# Replacements in a 64-residue minibinder against Peptidase P60 from Rhizobium

Target sequence, Peptidase P60 (possibly one domain of the full protein): MSAAGERIVAVAETWIGTPYRHQGATRGIGCDCIGLIRGIWRELYGEEPEPVAPYAPDWAERGGEDRLLVAGIRLFGPALGVGQMQPGDLLLFRWRPDTMVKHAGILAGPSHFIHAYEQMAVTRSVLVPSWRRKIAAVHRFPTARDEGQSPASK

Starting binder sequence: MSDISSISLDQIKVVEQGEISGLVFIDENGEVVLLPFPPIPSVKDMSDEEFRAFVEKVYEKNEA

Computed backbone of the complex, before any changes:
Amino acid sequence: MSAAGERIVAVAETWIGTPYRHQGATRGIGCDCIGLIRGIWRELYGEEPEPVAPYAPDWAERGGEDRLLVAGIRLFGPALGVGQMQPGDLLLFRWRPDTMVKHAGILAGPSHFIHAYEQMAVTRSVLVPSWRRKIAAVHRFPTARDEGQSPASK
Amino acid sequence: MSDISSISLDQIKVVEQGEISGLVFIDENGEVVLLPFPPIPSVKDMSDEEFRAFVEKVYEKNEA
Repeated sequence: MSAAGERIVAVAETWIGTPYRHQGATRGIGCDCIGLIRGIWRELYGEEPEPVAPYAPDWAERGGEDRLLVAGIRLFGPALGVGQMQPGDLLLFRWRPDTMVKHAGILAGPSHFIHAYEQMAVTRSVLVPSWRRKIAAVHRFPTARDEGQSPASK
Repeated sequence: MSDISSISLDQIKVVEQGEISGLVFIDENGEVVLLPFPPIPSVKDMSDEEFRAFVEKVYEKNEA
């Protein structure tokens, strides 16, 4: 695991126990699956990656486009192959190949990921075969060497 | 995880998120497992025997 990946996992682990809250992005108070990723990004880079407008619980299905998949490419660049995934990488999930991406998490080790799931707090879960089959995209957070850290307030 | 039948039914929780439901339990290594399944409206109304069969079915599909 790279030094950047170790830091990302360490940040994600500080979120474990955060209650699930629609549109939340605050460690210890509440977050949803997107809010966890936004919170990690904010800790790494000092700002949220983009403004977030209010959204309904079925947000991923609105507008007829795969909004989370598109945002992953926009913010992180082209997706990596599943065989390239490393701890610290963003995992995007879809229920079936013909559905939109609807869930996200952070690979925390070779067989575990950290995610926010409704009716649960942020938790580290085993990346069982069914979850592995649902991975639609893998993205790597920018490294300090390639993009540097740009905290909003530092 | 070696055998789902070794896990007591009262240690298995059902959670729901839109189009994905899950069975949640702690495995023999102390790790959280969430087994996803398509939502079934009557899961909360199952008898213990029905629920045990359902849990085994979800586990088998997860391992496939």

Structures and binding outcomes here are all computed, not measured, so every effect on binding is a prediction.

## V24D

With V24D, the predicted affinity of the binder for the target falls sharply. V24 sits on the binder's second strand, where its nonpolar side chain rests against the target's M120. The aspartate that replaces it is shorter and negatively charged, and the model does not place it reliably against the target. A likely reason is that a charged group is a poor partner for the largely nonpolar side chain of M120. The starting design remains the parent sequence.

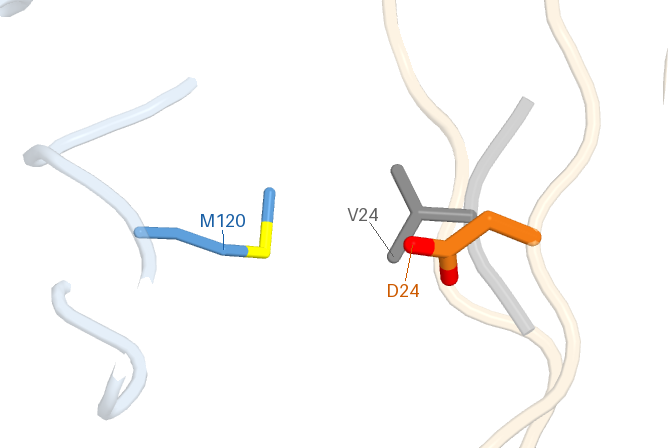
Close-up of V24D, laid onto the parent pose, with the old side chain in gray, the new one in orange and the target's M120 in blue. Here and below, any dashes link polar atoms that lie close in one sampled model; the text goes by what most predictions agree on, which may be fewer bonds.

## I20V and L34D

Looking at I20V and L34D together, the computed binding verdict is strongly unfavorable. In the parent sequence, the loop residue I20 touches the target's W95, and its backbone hydrogen-bonds to the target's Y117. L34, on the third strand, lies against the target's Y117 and W131 and makes a backbone hydrogen bond to W131. Neither new side chain has a dependable modelled position. The acid at 34 is the more likely culprit, since it brings charge to a spot lined by two aromatic rings, whereas I20V only trims a nonpolar side chain. No mutant separates the two, however. The parent sequence is unchanged.

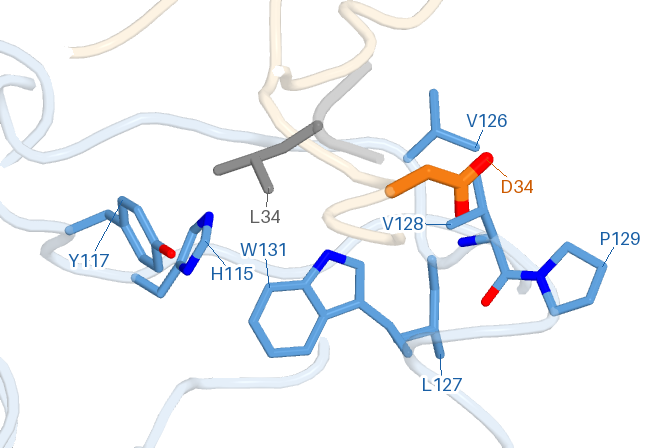
Close-up of L34D, laid onto the parent pose, with the target's Y117, V126, V128 and W131 among the residues drawn.

## V32Q

Following V32Q, this binder is predicted to bind the target about as tightly as the parent sequence. V32 is a third-strand residue whose backbone pairs with the backbone of the target's V126. That pairing survives the replacement. The longer, polar glutamine also hydrogen-bonds to the target's T123 and S125 and to the backbone of R124. Elsewhere, the binder's E19 now touches the target's K102, and I20 touches Y117. These additions bring no clear predicted gain, perhaps because the backbone pairing, which both versions share, matters more here than the side chain. The mutant is not carried forward.

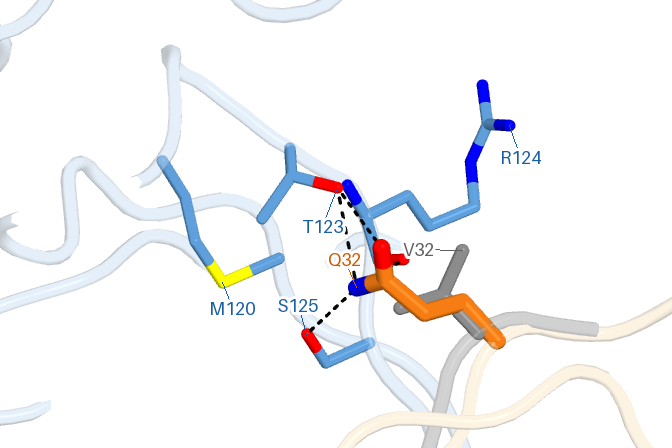
Close-up of V32Q, with the target's M120, T123, R124 and S125 drawn.

## E16R and K61R

With E16R and K61R together, the predicted affinity of the binder for the target falls sharply. Both positions meet the target through their backbones in the parent sequence: E16, in a loop, hydrogen-bonds to the target's Q119, and K61, on the second helix, hydrogen-bonds to the target's R133. Once both are arginine, neither contact can be modelled with confidence. E16R reverses a charge, while K61R keeps one and changes mainly the size and shape of the side chain. The contacts do not explain why the loss is so large, and the pair cannot be split. The parent sequence stays in place.

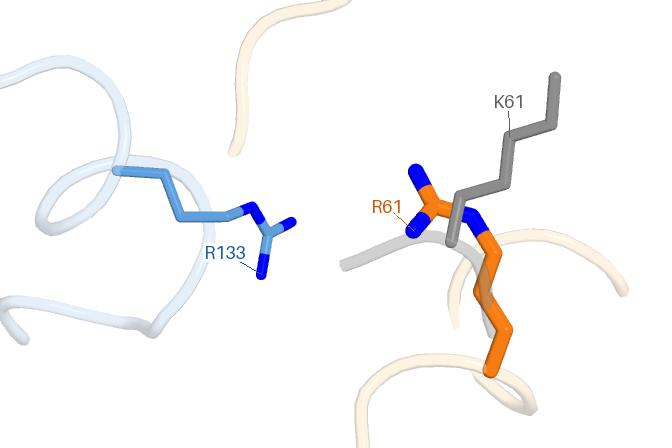
Close-up of K61R, laid onto the parent pose, with the target's R133 drawn.

## E19L

Looking at E19L, the computed binding verdict is unfavorable. E19 is a loop residue that lies close to the target's E61, so two negative charges face each other in the parent sequence. Leucine removes that repulsion, which on its own might be expected to help. Instead the prediction worsens, and the new side chain has no reliable place in the model. The recorded contacts do not show why. The result does suggest that deleting an unfavorable charge pair is not enough if the nonpolar replacement finds no partner. The parent sequence is kept.

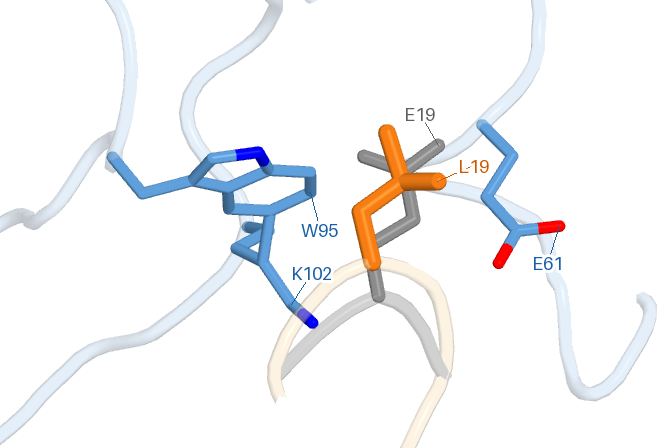
Close-up of E19L, with the target's E61, W95 and K102 drawn.

## E16K and A64M

Following E16K and A64M, this binder is predicted to bind the target about as tightly as the parent sequence. At 16, the backbone hydrogen bond to the target's Q119 persists even though the side chain's charge has flipped. At 64, near the end of the chain, the small alanine has only a marginal contact with the target's R133, while methionine comes with a backbone hydrogen bond to that residue. The binder's Q17 also gains a hydrogen bond to the target's H103. The level outcome may reflect the fact that the contact at 16 belongs to the backbone, which the replacement leaves intact. The pair is set aside.

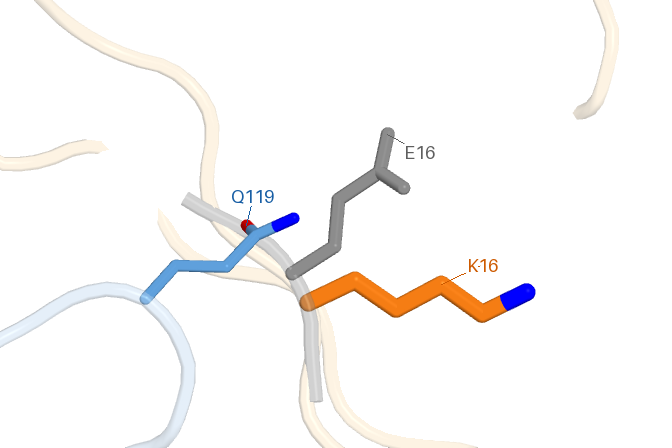
Close-up of E16K, with the target's Q119 drawn.

## V15N and F37Y

With V15N and F37Y together, the predicted affinity of the binder for the target falls sharply. V15, on the first strand, touches the target's Y117 and Q119. F37, on the third strand, is at most a glancing neighbor of the target's W95. Neither replacement is placed confidently. Asparagine is polar where valine is nonpolar, so it probably gives up favorable contact with the ring of Y117. F37Y adds only a hydroxyl group to an aromatic ring, but its share of the loss is unknown because the two are tried together. The parent sequence does not change.

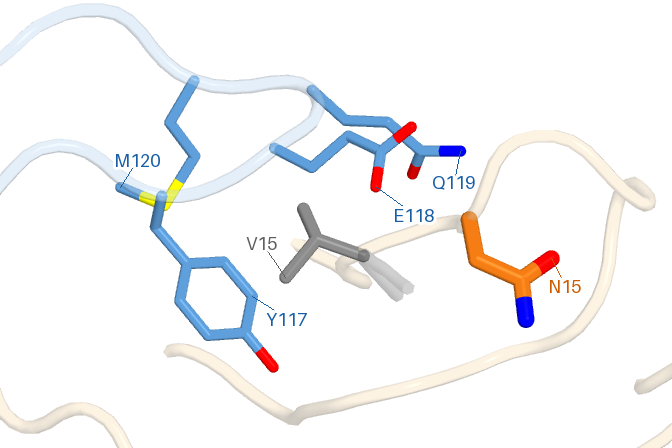
Close-up of V15N, laid onto the parent pose, with the target's Y117, E118, Q119 and M120 drawn.

## Q17E and V33D

Looking at Q17E and V33D together, the computed binding verdict is strongly unfavorable. In the parent sequence, the side chain of Q17 hydrogen-bonds to the backbone of the target's E118 and also touches Y117. V33, on the third strand, makes nonpolar contact with the target's V126. Both positions lose their dependable modelled contacts. Both replacements add negative charge, one near the acidic E118 and the other against a nonpolar valine, and either could plausibly be costly. The mutant does not show which matters more. The parent sequence is retained.

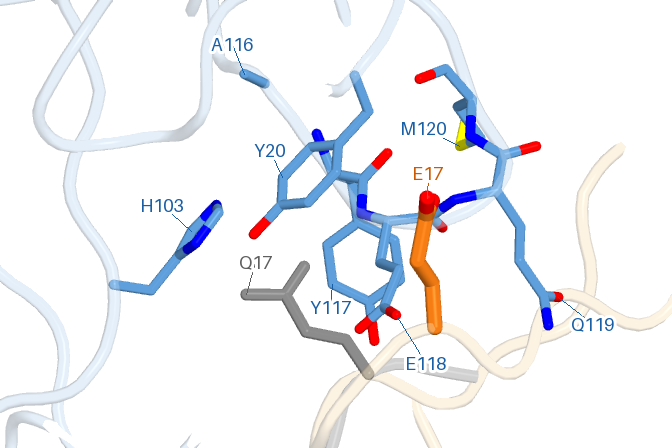
Close-up of Q17E, laid onto the parent pose, with the target's H103, Y117, E118 and Q119 among the residues drawn.

## L34I

Following L34I, this binder is predicted to bind the target far more tightly than the parent sequence. Position 34 itself looks much the same: isoleucine, like leucine, lies against the target's Y117 and W131 and keeps the backbone hydrogen bond to W131. The visible differences are elsewhere. The binder's E19 now touches the target's K102, I20 reaches W131, and the backbone of G22 hydrogen-bonds to Y117. A small change of shape at 34 may let the neighboring loop settle closer, but the contacts at 34 alone do not account for so large a shift. L34I is carried forward and defines the new parent sequence.

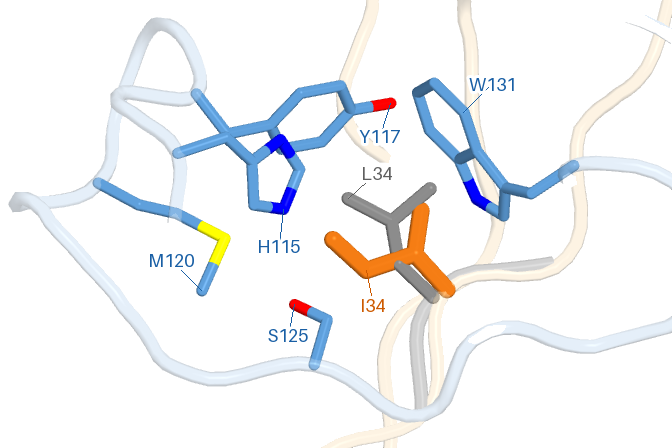
Close-up of L34I, with the target's H115, Y117, M120, S125 and W131 drawn.

## K61I

With K61I, the predicted affinity of the binder for the target falls. The backbone hydrogen bond from position 61 to the target's R133 is still present, so the direct contact is not what is lost. E19 gains a salt bridge with the target's K102, and A64 gains a backbone hydrogen bond to R133. Against these, I20 no longer touches W131, P38 no longer touches W95, and N62 no longer touches V128. The lost nonpolar and aromatic contacts may outweigh the new polar ones, although why a change at 61 should disturb them is not clear. L34I remains the only replacement in the parent sequence.

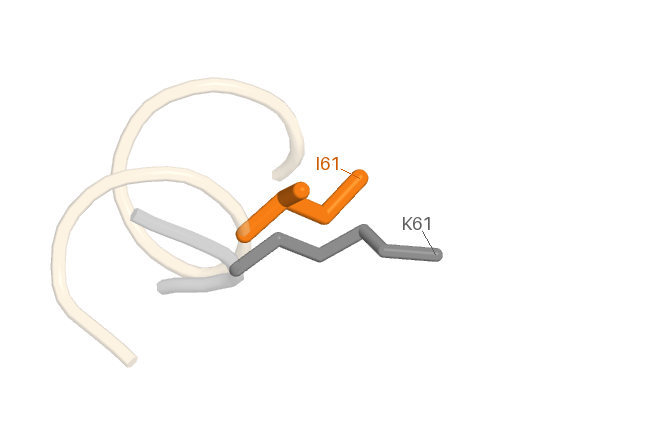
Close-up of K61I, with no target residue close enough to be drawn.

## S21N and V24E

Looking at S21N and V24E together, the computed binding verdict is unfavorable. S21, on the second strand, makes little contact with the target's Y117, and asparagine there comes with a backbone hydrogen bond to it. At 24, glutamate still touches the target's M120, as valine does, and the binder's I34 now touches M120 as well. Contacts are therefore kept or gained while the prediction worsens. The probable cost is the negative charge set beside M120, in keeping with the earlier V24D mutant, though S21N is never tested alone. The parent sequence stands.

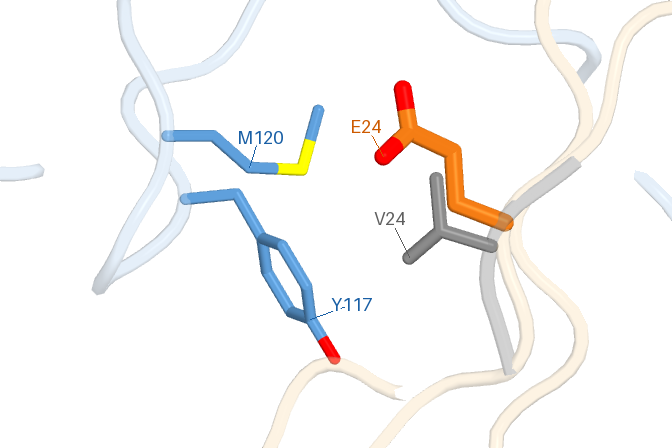
Close-up of V24E, with the target's Y117 and M120 drawn.

## E19S and P38M

Following E19S and P38M, this binder is predicted to bind the target about as tightly as the parent sequence. Both positions are in loops. Serine is smaller than glutamate and uncharged, yet it still touches the target's K102, and methionine at 38 touches W95 just as proline does. The one recorded loss is the backbone hydrogen bond from the binder's N62 to the target's R133. Keeping both direct contacts may be why the prediction holds level. Any opposing effects of the two replacements would be hidden here. The pair is not adopted.

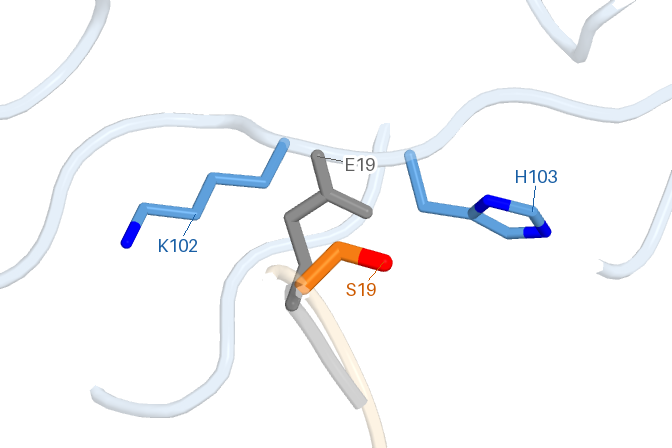
Close-up of E19S, with the target's K102 and H103 drawn.

## G18K and I20M

With G18K and I20M together, the predicted affinity of the binder for the target rises sharply. G18 has no side chain and only grazes the target's E118, whereas K18 forms a salt bridge with the target's E61. M20 still touches W95 but gives up the contact with W131 and the backbone hydrogen bond to Y117. Nearby, E19 now forms a salt bridge with K102. There are other losses: G22's backbone hydrogen bond to Y117, and the contacts of P36 and P38 with W95. The new pairings of opposite charge are the likeliest source of the gain, but the two replacements are not separated. Both join L34I in the parent sequence.

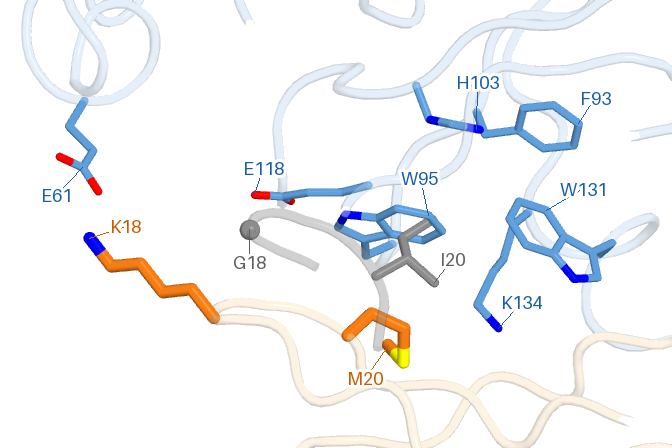
Close-up of I20M and G18K, with the target's E61, W95, E118 and W131 among the residues drawn.

## V32I

Looking at V32I, the computed binding verdict is neutral. Isoleucine is slightly larger than valine and equally nonpolar. The recorded contact is identical before and after: the backbone of position 32 pairs with the backbone of the target's V126. With that pairing unchanged and no new side-chain contact, there is little reason to expect a shift. The parent sequence is left as it is.

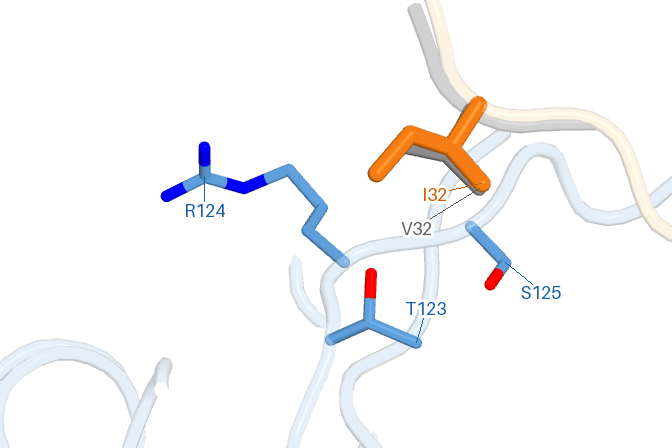
Close-up of V32I, with the target's T123, R124 and S125 drawn.

## E31A

Following E31A, this binder is predicted to bind the target less tightly than the parent sequence. E31, on the third strand, hydrogen-bonds to the target's H112 and also touches V126. Alanine is too short to do more than graze either residue. The changes spread to the second helix, where N62 exchanges its side-chain hydrogen bond to the backbone of the target's S130 for a backbone-to-backbone one and loses its contact with V128. P36 also loses S130. The missing polar partner for H112 is the simplest explanation. The parent sequence keeps E31.

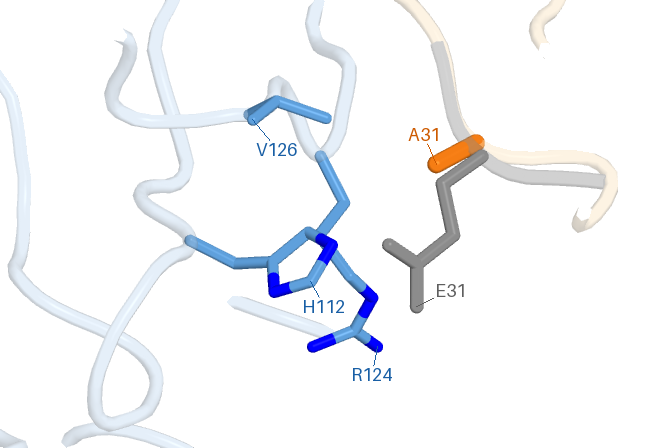
Close-up of E31A, with the target's H112, R124 and V126 drawn.

## E16D and E31A

With E16D and E31A together, the predicted affinity of the binder for the target falls. Aspartate at 16 keeps the negative charge and the backbone hydrogen bond to the target's Q119. Alanine at 31 again loses the hydrogen bond to H112 and has only faint contact with H112, R124 and V126. V32 gains backbone pairing with R124, while Q17 loses its hydrogen bond to the backbone of E118, and N62 loses its contacts with V128 and the backbone of S130. Since E31A alone also lowers the prediction, it probably accounts for at least part of this drop. The parent sequence is unchanged.

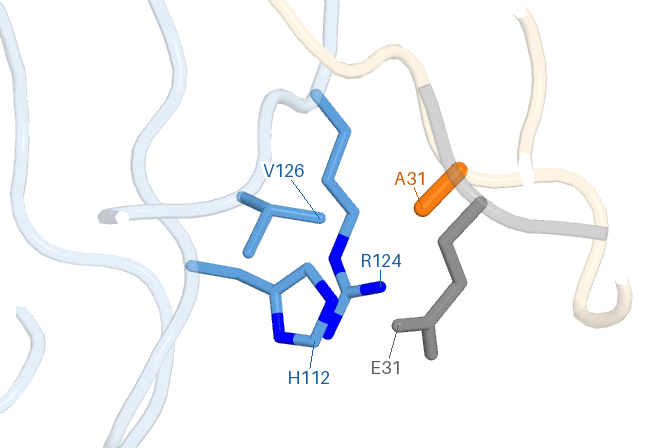
Close-up of E31A in the mutant that also carries E16D, with the target's H112, R124 and V126 drawn.

## P36L and E63M

Looking at P36L and E63M together, the computed binding verdict is favorable. P36, at the end of the third strand, touches the target's S130, W131 and K134. Leucine keeps W131 and K134 and exchanges S130 for W95. On the second helix, E63 has no steady contact with the target, while M63 touches V128 and P129. K13 also gains a side-chain hydrogen bond to the backbone of Q119, though Q17 loses its contacts with Y117 and E118. Added nonpolar contact at both positions probably helps, but the shares cannot be divided. Both replacements enter the parent sequence.

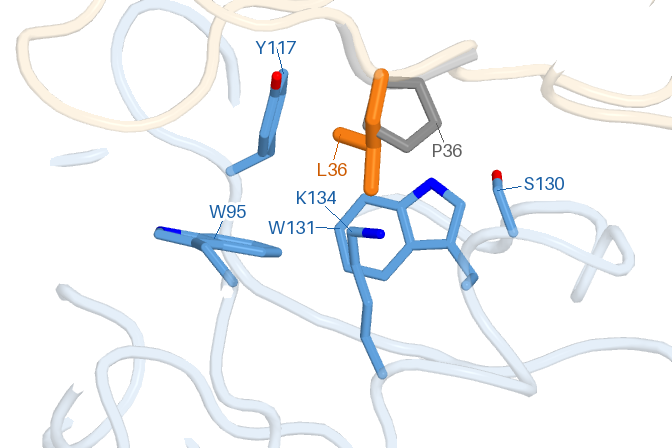
Close-up of P36L, with the target's W95, Y117, S130, W131 and K134 drawn.

## V15I

Following V15I, this binder is predicted to bind the target about as tightly as the parent sequence. Isoleucine makes the same contacts as valine, with the target's Y117, Q119 and M120. The only recorded loss is the hydrogen bond from K13 to the backbone of Q119. The extra bulk seems to find nothing new to touch, which fits a level result. V15I is not carried forward.

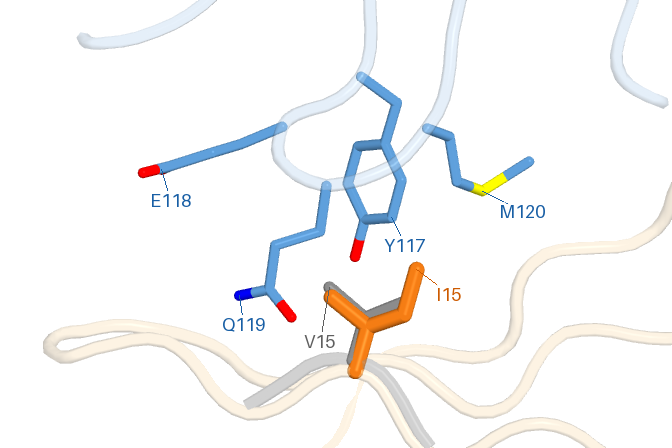
Close-up of V15I, with the target's Y117, E118, Q119 and M120 drawn.

## The best design

The best design carries L34I, G18K, I20M, P36L and E63M, and is predicted to bind the target far more tightly than the starting design.

Final binder sequence: MSDISSISLDQIKVVEQKEMSGLVFIDENGEVVILLFPPIPSVKDMSDEEFRAFVEKVYEKNMA

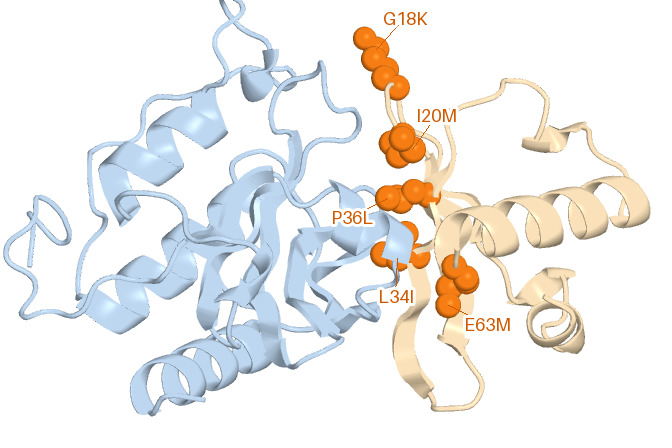
The whole final complex, with the target in pale blue, the binder in pale orange and the side chains that differ from the start shown as orange spheres.

## What this target wants from a binder

The predictions favor a nonpolar face on the binder's strands. Position 34 sits against the target's Y117 and W131 and does best with isoleucine. Position 24, beside M120, favors valine over either acid, with V24D the cleaner evidence. Position 15 accepts valine or isoleucine; asparagine fares badly there, but only alongside F37Y. V33 meets V126 and is best left nonpolar, a lesson softened by the presence of Q17E in the same mutant.

Charge helps where it has a partner. The predictions favor glutamate at 31, facing H112, and lysine at 18, facing the target's E61, although G18K is tested only with I20M. At 19, glutamate can pair with K102; leucine is unfavorable, while serine is tolerated alongside P38M.

Leucine at 36 and methionine at 63 are favored as a pair, extending nonpolar contact over W95, W131, V128 and P129. Position 32 works mainly through its backbone and tolerates valine, isoleucine or glutamine. Position 61 also makes a backbone contact, yet the predictions favor keeping its lysine, for reasons the contacts do not settle.

What to avoid, on these predictions, is an acid set against the target's nonpolar or aromatic side chains, and the removal of a polar side chain that already has a partner.